# Side-chain swaps in a minibinder against a Veillonella Asp23/Gls24 protein

The target is an Asp23/Gls24 family envelope stress response protein from Veillonella, possibly a single domain of it. The binder has 77 residues.

Target sequence: MSQDDKLNYGLDTATVDIADSVIIDVAIKPLSTIPGIHSLSPRLYDEIVDGITNAFGQKNLPGINVKHRKGFIEINVYIRCLYGYNVIDIAKQLQSEIKQTLKNTLDLDHVKVDVHIEGIIKE

Starting binder: SEPMRIFLEVVQQIRDYIEEVRREDPNAEITFTTRVLTPEEVAELPGLEDPGHPEVRYQLRVVVNGEEFNLVVTMPV

Backbone model:
Amino acid sequence: MSQDDKLNYGLDTATVDIADSVIIDVAIKPLSTIPGIHSLSPRLYDEIVDGITNAFGQKNLPGINVKHRKGFIEINVYIRCLYGYNVIDIAKQLQSEIKQTLKNTLDLDHVKVDVHIEGIIKE
Amino acid sequence: SEPMRIFLEVVQQIRDYIEEVRREDPNAEITFTTRVLTPEEVAELPGLEDPGHPEVRYQLRVVVNGEEFNLVVTMPV
């Protein structure tokens, strides 16, 4: 696991280096609680779980990546939504929940969350 | 087609949101942009398994009073 120097831009003086895999592990938790997410779809859900469990060497999970910018951390979340739910509401809930859990768990403040809806599943 | 109808429903949800914002704040700063992602942009997305068919990815970018989110809709071709 490599240290990512980009995490230190907003955290230099008071914090530890936080590995991207830890940020992802914390950020993924809200996905299971937000109505209208297919739980990352059956295919995406299965692949993410397998990717986490069976291929720990992957630096970015399918469905979430971390990019380091000047002064903030960018989280890109890729989901599939259930038909019948409002995608704007889902996106806003995701942005809010991820920012909150990263703040509460890791004391990360300068986080931007971009939500990508890769499909809408009608079942 | 089913994918096209779903895409248009997403676009309509965005339009409804924008109308709601304008009812509450007629001076709200709103940007809504749609475009097809380039192959280079698609290549930078997180690695997922090959779907086995061609896809087109649309970016629907919405900014309301500085609040931004990007909706990327993937459609089979």

The site on the target includes a helix (V87, I88, A91, K92, Q95), strand residues (N65, K67, Y78, K112, D114 to I117) and loops (P42 to Y45, Y83, Y85, N86, E118 to I120, K122).

All structures and outcomes here are computed, with each effect coming from a comparison of predicted interfaces rather than an experiment. Each mutant is compared with the parent, the best design up to that point.

## 1. I6L and L71K

With I6L in helix 1 and L71K in strand 3, the modelled interaction gets much weaker. In the parent, I6 rests on target I120 and L71 on target I117. The mutant cannot be placed reliably. Putting a charge against a hydrophobic surface is a plausible cost, though I6L may also contribute.

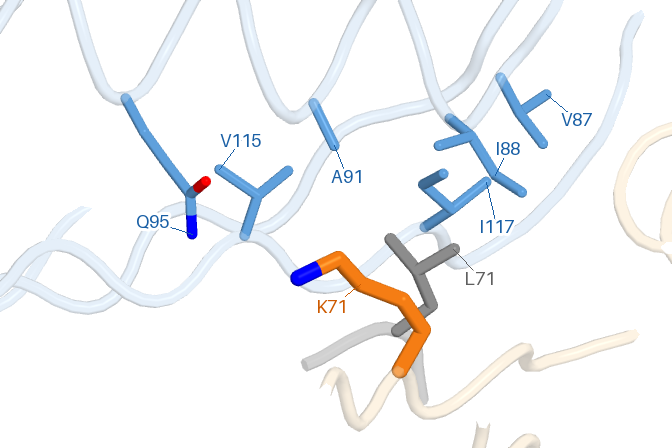
L71K near target V87, I88, A91 and I117, with the old side chain gray, the new one orange and target residues blue. Dashes in these pictures mark polar contacts in a single prediction; the text counts only contacts that most of the models share.

## 2. Q13L and Y17V

Two helix 1 swaps, Q13L and Y17V, give a far poorer predicted binder. Parent Q13 lies against target N86 and hydrogen bonds to the V87 backbone, while Y17 covers target I88. Leucine cannot make that bond and valine has less reach than tyrosine, but no dependable pose emerges to show which matters.

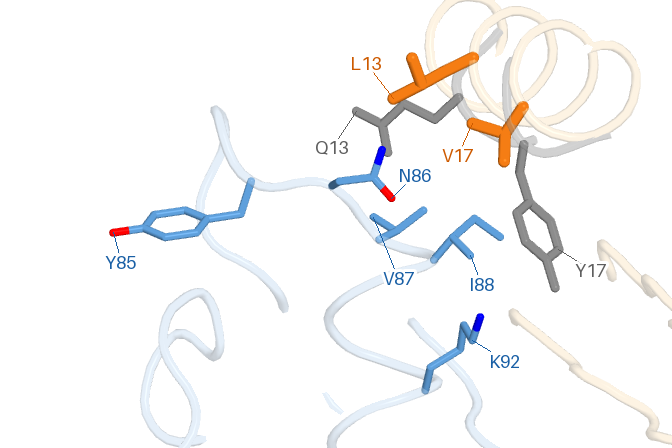
Q13L and Y17V, overlaid on the parent's pose, near target N86, V87 and I88.

## 3. L48I and E68K

Loop swap L48I and strand 3 swap E68K are predicted to be tolerated, with no real change, and the parent stays. Neither residue at 48 has a lasting target contact. E68 sits near the like-charged target D114 and makes a backbone hydrogen bond to Q95. K68 instead lies against D114 and forms backbone bonds with D114 and V115. Relieving the apparent repulsion brings no net gain.

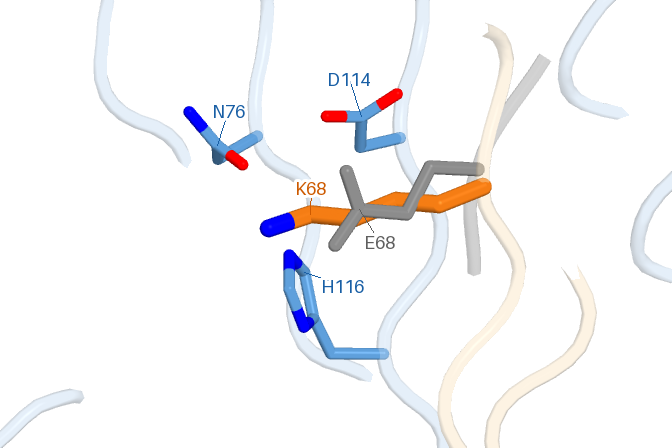
E68K near target D114 and H116, with the parent overlaid on the new pose.

## 4. E67L and L71K

The mutant carrying E67L and L71K, both in strand 3, is expected to be a weaker binder. Parent E67 only grazes target Q95, whereas L71 sits on target I117. The mutant's position is uncertain. Lysine at 71 has now appeared in two weaker mutants with different partners, which makes it the likelier cause.

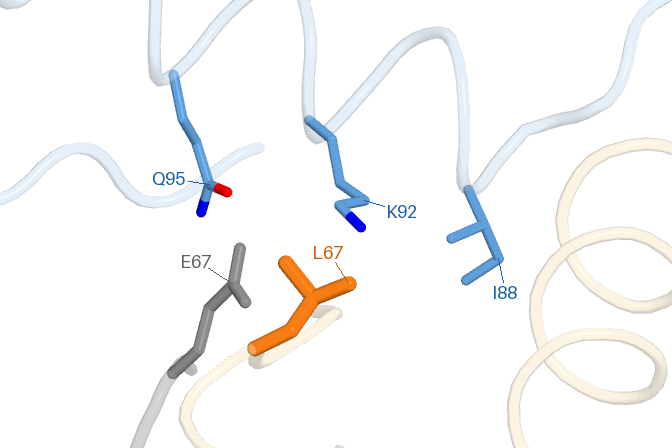
E67L, overlaid on the parent's pose, near target I88, K92 and Q95.

## 5. V10I, Y17Q and E68M

Combining V10I and Y17Q in helix 1 with E68M in strand 3 is predicted to be damaging. Parent V10 brushes target V87 and I120, Y17 covers I88, and E68 lies near D114. No reliable complex emerges. Losing the ring over I88 may matter, as in mutant 2, but that swap is not isolated.

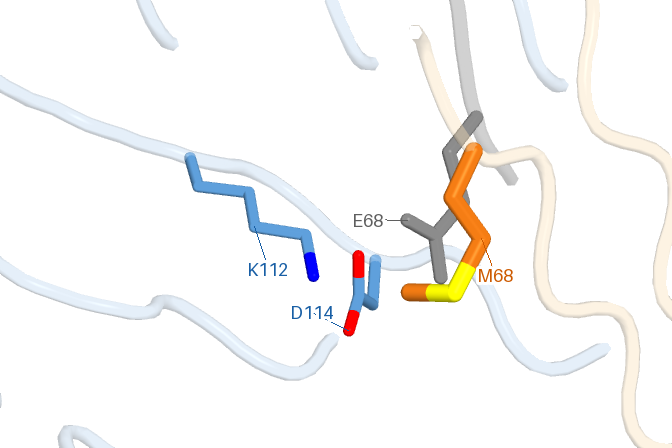
E68M, overlaid on the parent's pose, near target K112 and D114.

## 6. E2K, E9D and E44Y

E2K and E9D in helix 1, with E44Y in helix 2, leave the modelled interaction about the same, so none is kept. The pose shifts. E2's salt bridge to target K122 becomes a like-charge pairing. The shorter D9 keeps E9's hydrogen bond to target Y83 but loses its packing, and Y44 gives up a faint contact with target K67. These interactions seem dispensable here.

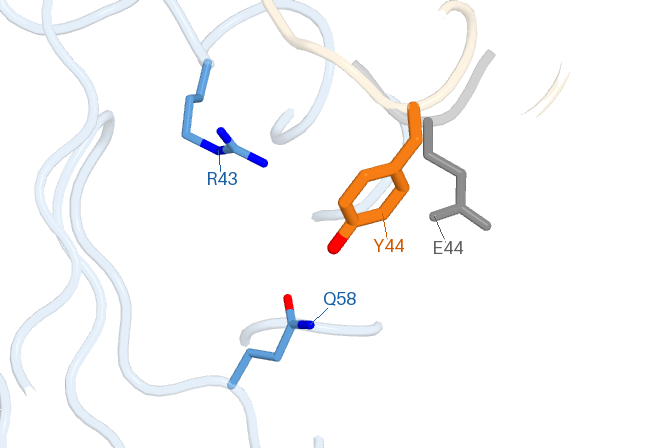
E44Y near target R43 and Q58, with the parent overlaid on the new pose.

## 7. E49D, L71K and T74S

Loop swap E49D joins L71K and T74S in strand 3, and the result is a much poorer predicted binder with no trustworthy pose. In the parent, neither E49 nor T74 touches the target consistently, while L71 meets target I117. Every mutant with K71 has fared worse, suggesting that this hydrophobic patch accommodates a charge badly.

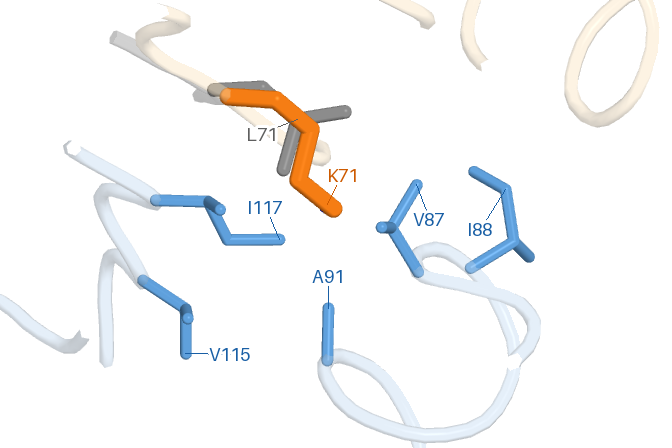
L71K near target V87, I88, A91, V115 and I117.

## 8. I6L, Q13H and P46Q

The modelled interaction gets weaker with I6L and Q13H in helix 1 and P46Q in a loop. The original residues lie against target I120, N86 and N65, respectively. The swaps alter side-chain shape and remove proline's restraint on the loop. Without a credible pose, the loss cannot be traced to any one of them.

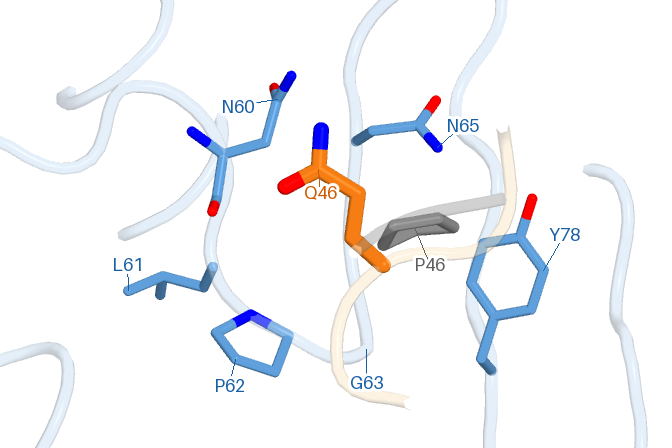
P46Q, overlaid on the parent's pose, near target P62, N65 and Y78.

## 9. I6W, Q13D and L71I

I6W and Q13D in helix 1, plus L71I in strand 3, are predicted to be tolerated, with no clear gain, and are not carried forward. The larger W6 keeps target I120 and also reaches Y83. D13 stays on target N86 but loses the bond to the V87 backbone. I71 keeps target I117 and adds V87, consistent with a patch that suits branched hydrophobic residues. Gains and losses may cancel.

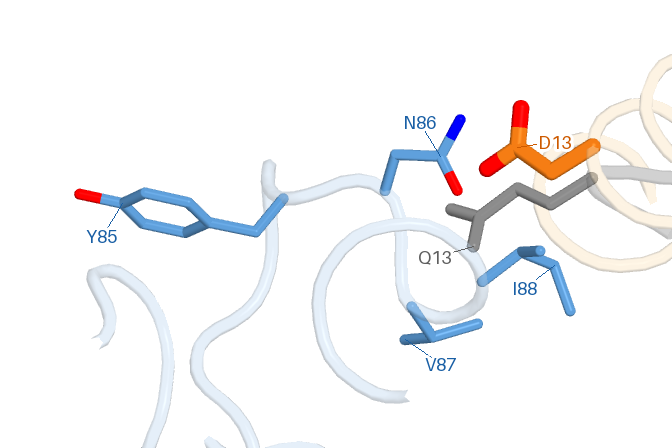
Q13D near target N86, V87 and I88.

## 10. I14V, P46L and L71P

With I14V in helix 1, P46L in a loop and L71P in strand 3, the mutant is expected to bind more weakly. The parent residues contact target I88, N65 and I117, respectively, while the mutant has no settled placement. Valine offers less surface than isoleucine, and proline lacks the backbone NH used in strand pairing. Either could contribute, as could the loop swap.

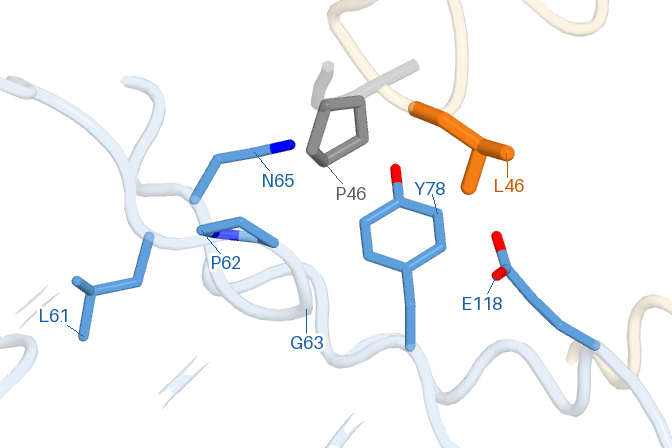
P46L, overlaid on the parent's pose, near target P62, N65 and Y78.

## 11. E9F, F69N and N70F

E9F in helix 1, together with F69N and N70F in strand 3, makes a poorer predicted binder. Parent E9 hydrogen bonds to target Y83, F69 rests on I88, and N70 skims D114 to H116. The new arrangement is uncertain. Neighboring strand side chains point opposite ways, so a ring at 70 probably cannot replace the one at 69.

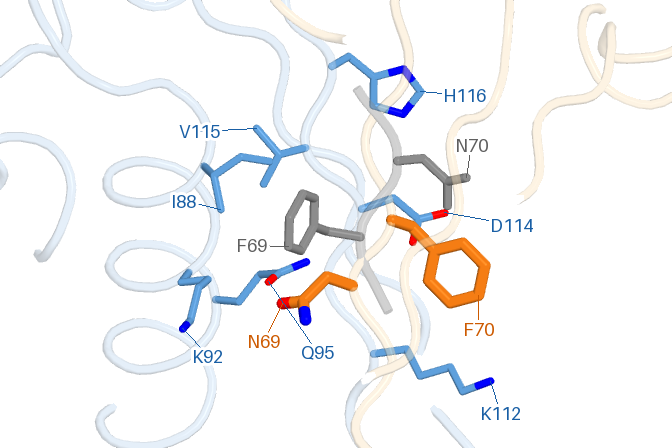
F69N and N70F near target I88, Q95, D114 and H116.

## 12. I14L, E44A and V72T

With I14L in helix 1, E44A in helix 2 and V72T in strand 3, the modelled interaction gets much stronger, and this mutant becomes the parent. L14 keeps the contact with target I88, and A44 drops a marginal one with K67. Like valine, T72 lies on target H116 and pairs with the I117 backbone, but it adds hydrogen bonds to H116 and the V115 backbone.

The pose also shifts: binder P46 reaches target N76, binder L48 meets target Y78, and binder E55 forms a salt bridge with target R43. This broader footprint may explain the gain, which cannot be credited to a single swap.

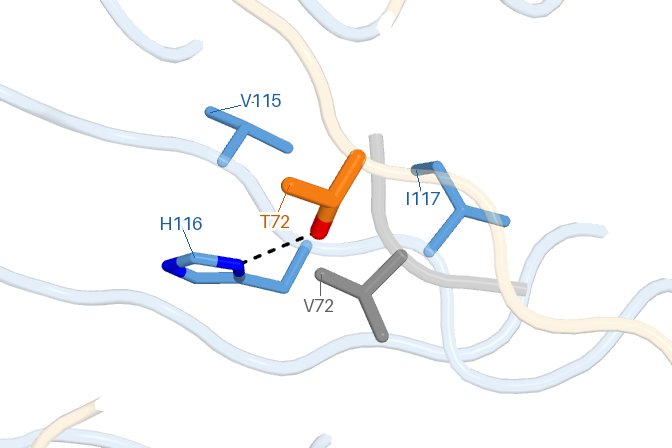
V72T beside target V115, H116 and I117.

## 13. Q13N and T72N

Q13N in helix 1 and T72N in strand 3 are predicted to be very damaging. N13 retains target N86 but loses I88 and the V87 backbone bond. N72 keeps its pairing with target I117, yet loses V115 and H116 and bonds to E118 instead. The pose shifts, with new polar contacts at binder E67 and E68 but less packing at E9 and P46. Asparagine lacks the β-branching that favors strands, which may loosen the pairing.

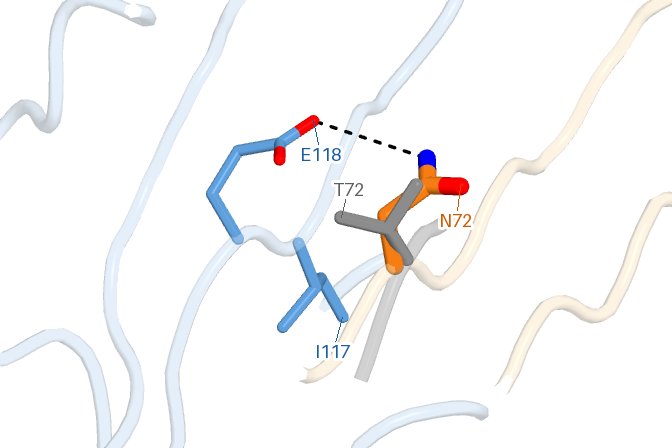
T72N near target I117 and E118, with the parent overlaid on the new pose.

## 14. D50E, L60I and F69G

The mutant with D50E in a loop, L60I in strand 2 and F69G in strand 3 is expected to be a far weaker binder. Position 50 stays free of steady contacts, and 60 loses a light touch on target I88. Parent F69 spans target I88, A91, K92 and Q95, whereas glycine only skims Q95 and the nearby strand. The pose shifts and binder Y17 and P46 lose packing, despite new polar contacts at E68 and N70. The missing ring is the likeliest cause.

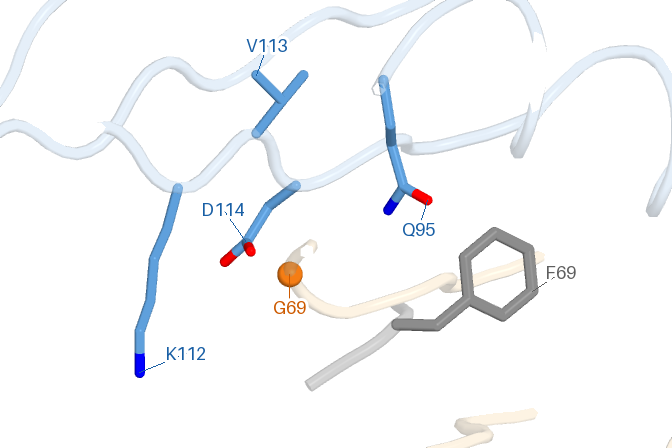
F69G near target Q95, K112 and D114, with the parent overlaid on the new pose.

## 15. L48F and L60I

Loop swap L48F and strand 2 swap L60I make the modelled interaction much weaker. L48 nestles against target R43 and Y78, but F48 has only a backbone hydrogen bond to Y45, suggesting that the ring fits poorly. Binder P46, N70 and V73 also lose contacts. I60 again loses target I88 and, being shared with mutant 14, may contribute to both results.

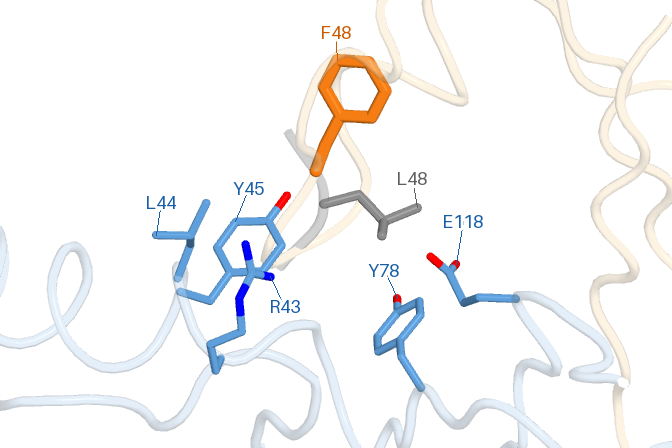
L48F near target R43, Y45 and Y78.

## 16. L48E and T74I

L48E in the loop and T74I in strand 3 yield a far poorer predicted binder. E48 keeps target Y78 but loses R43, despite their opposite charges. I74 preserves the backbone pairing with target I117 and the packing on E118, but lacks threonine's hydroxyl for bonding to E118. Binder E2 and P46 lose contacts too. Leucine's shape and threonine's polarity may both matter.

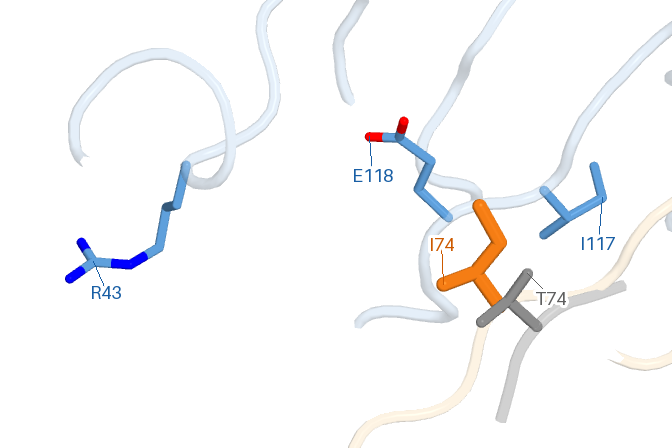
T74I near target R43, I117 and E118.

## 17. V10D, Q13E and L71M

V10D and Q13E in helix 1, with L71M in strand 3, are predicted to be damaging. The pose shifts, and position 10 moves from target V87 to I120. E13 keeps target N86 and the V87 bond but loses I88. M71 stays on target A91, exchanging V115 and I117 for V87 and I88. Binder E2, E9 and P46 also lose contacts. A charge at 10 and a looser hold on the target strand are plausible costs.

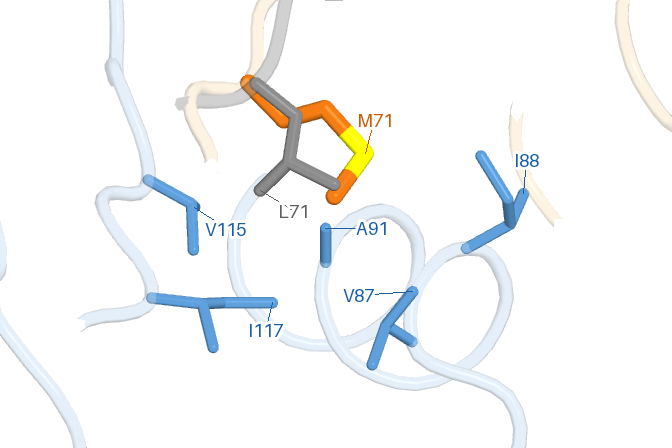
L71M near target V87, I88, A91, V115 and I117.

## 18. L14F, E49I and D50F

After L14F in helix 1 and loop swaps E49I and D50F, the design is expected to bind much more weakly. F14 still meets target I88, but I49 loses E49's contact with target L44, and F50 finds no steady partner. The pose shifts, costing packing at binder P46 and the E55 salt bridge to target R43. The new side chains may displace the loop.

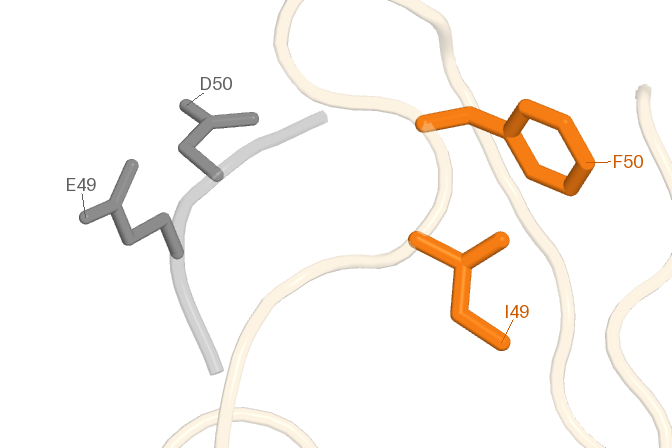
E49I and D50F, with the parent overlaid on the new pose and no target residue close enough to draw.

## 19. R57K and T72V

R57K in strand 2 and T72V in strand 3 give a better predicted binder, and both are kept. Like arginine, K57 forms a salt bridge with target E118 while lying near the like-charged R43. V72 loses the hydrogen bond to target H116 but retains the packing there and the backbone bonds to V115 and I117. Binder P46 loses target K67 and N76. The contacts do not explain the gain, but they suggest that the hydroxyl at 72 is unnecessary.

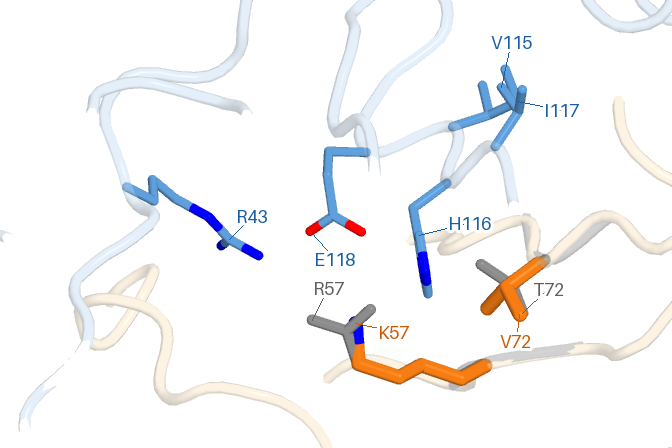
R57K and T72V near target R43, V115, H116, I117 and E118.

## The final design

Mutant 19 is the best design overall, a far better predicted binder than the start, with a confidently modelled interface. Since position 72 returns to valine, its net swaps are I14L, E44A and R57K.

Final binder: SEPMRIFLEVVQQLRDYIEEVRREDPNAEITFTTRVLTPEEVAALPGLEDPGHPEVKYQLRVVVNGEEFNLVVTMPV

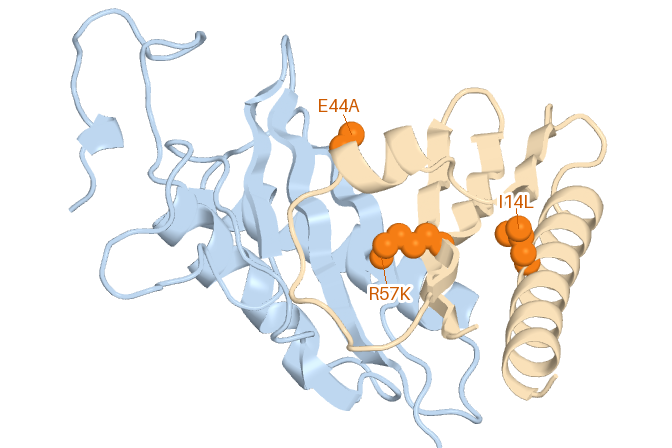
The final complex, with the target pale blue, the binder pale orange and side chains that differ from the start as orange spheres.

## What the target wants from a binder

The predictions favor a binder strand that pairs with the backbone of target V115 and I117. That strand carries a β-branched valine or threonine at 72 against target H116, and threonine at 74 bonding to target E118. Beside this pairing, the target's hydrophobic surface suits a branched aliphatic residue at binder 71 and a ring at 69. Binder helix 1 adds V10 on target V87, and Q13, L14 and Y17 around target I88.

A second patch uses binder P46 and L48 against target N65, Y78 and R43. Binder E55 offers an acid to target R43, and K57 a base to target E118.

Because swaps came in groups, the cautions are inferences. The predictions argue most consistently against lysine at binder 71. They also disfavor proline there, removing the rings at 17 or 69, asparagine at 72, and bulky or charged replacements for L48 once the loop is engaged. Charge matching at binder 2 and 68 appears to matter less than strand pairing and well-fitted hydrophobic packing.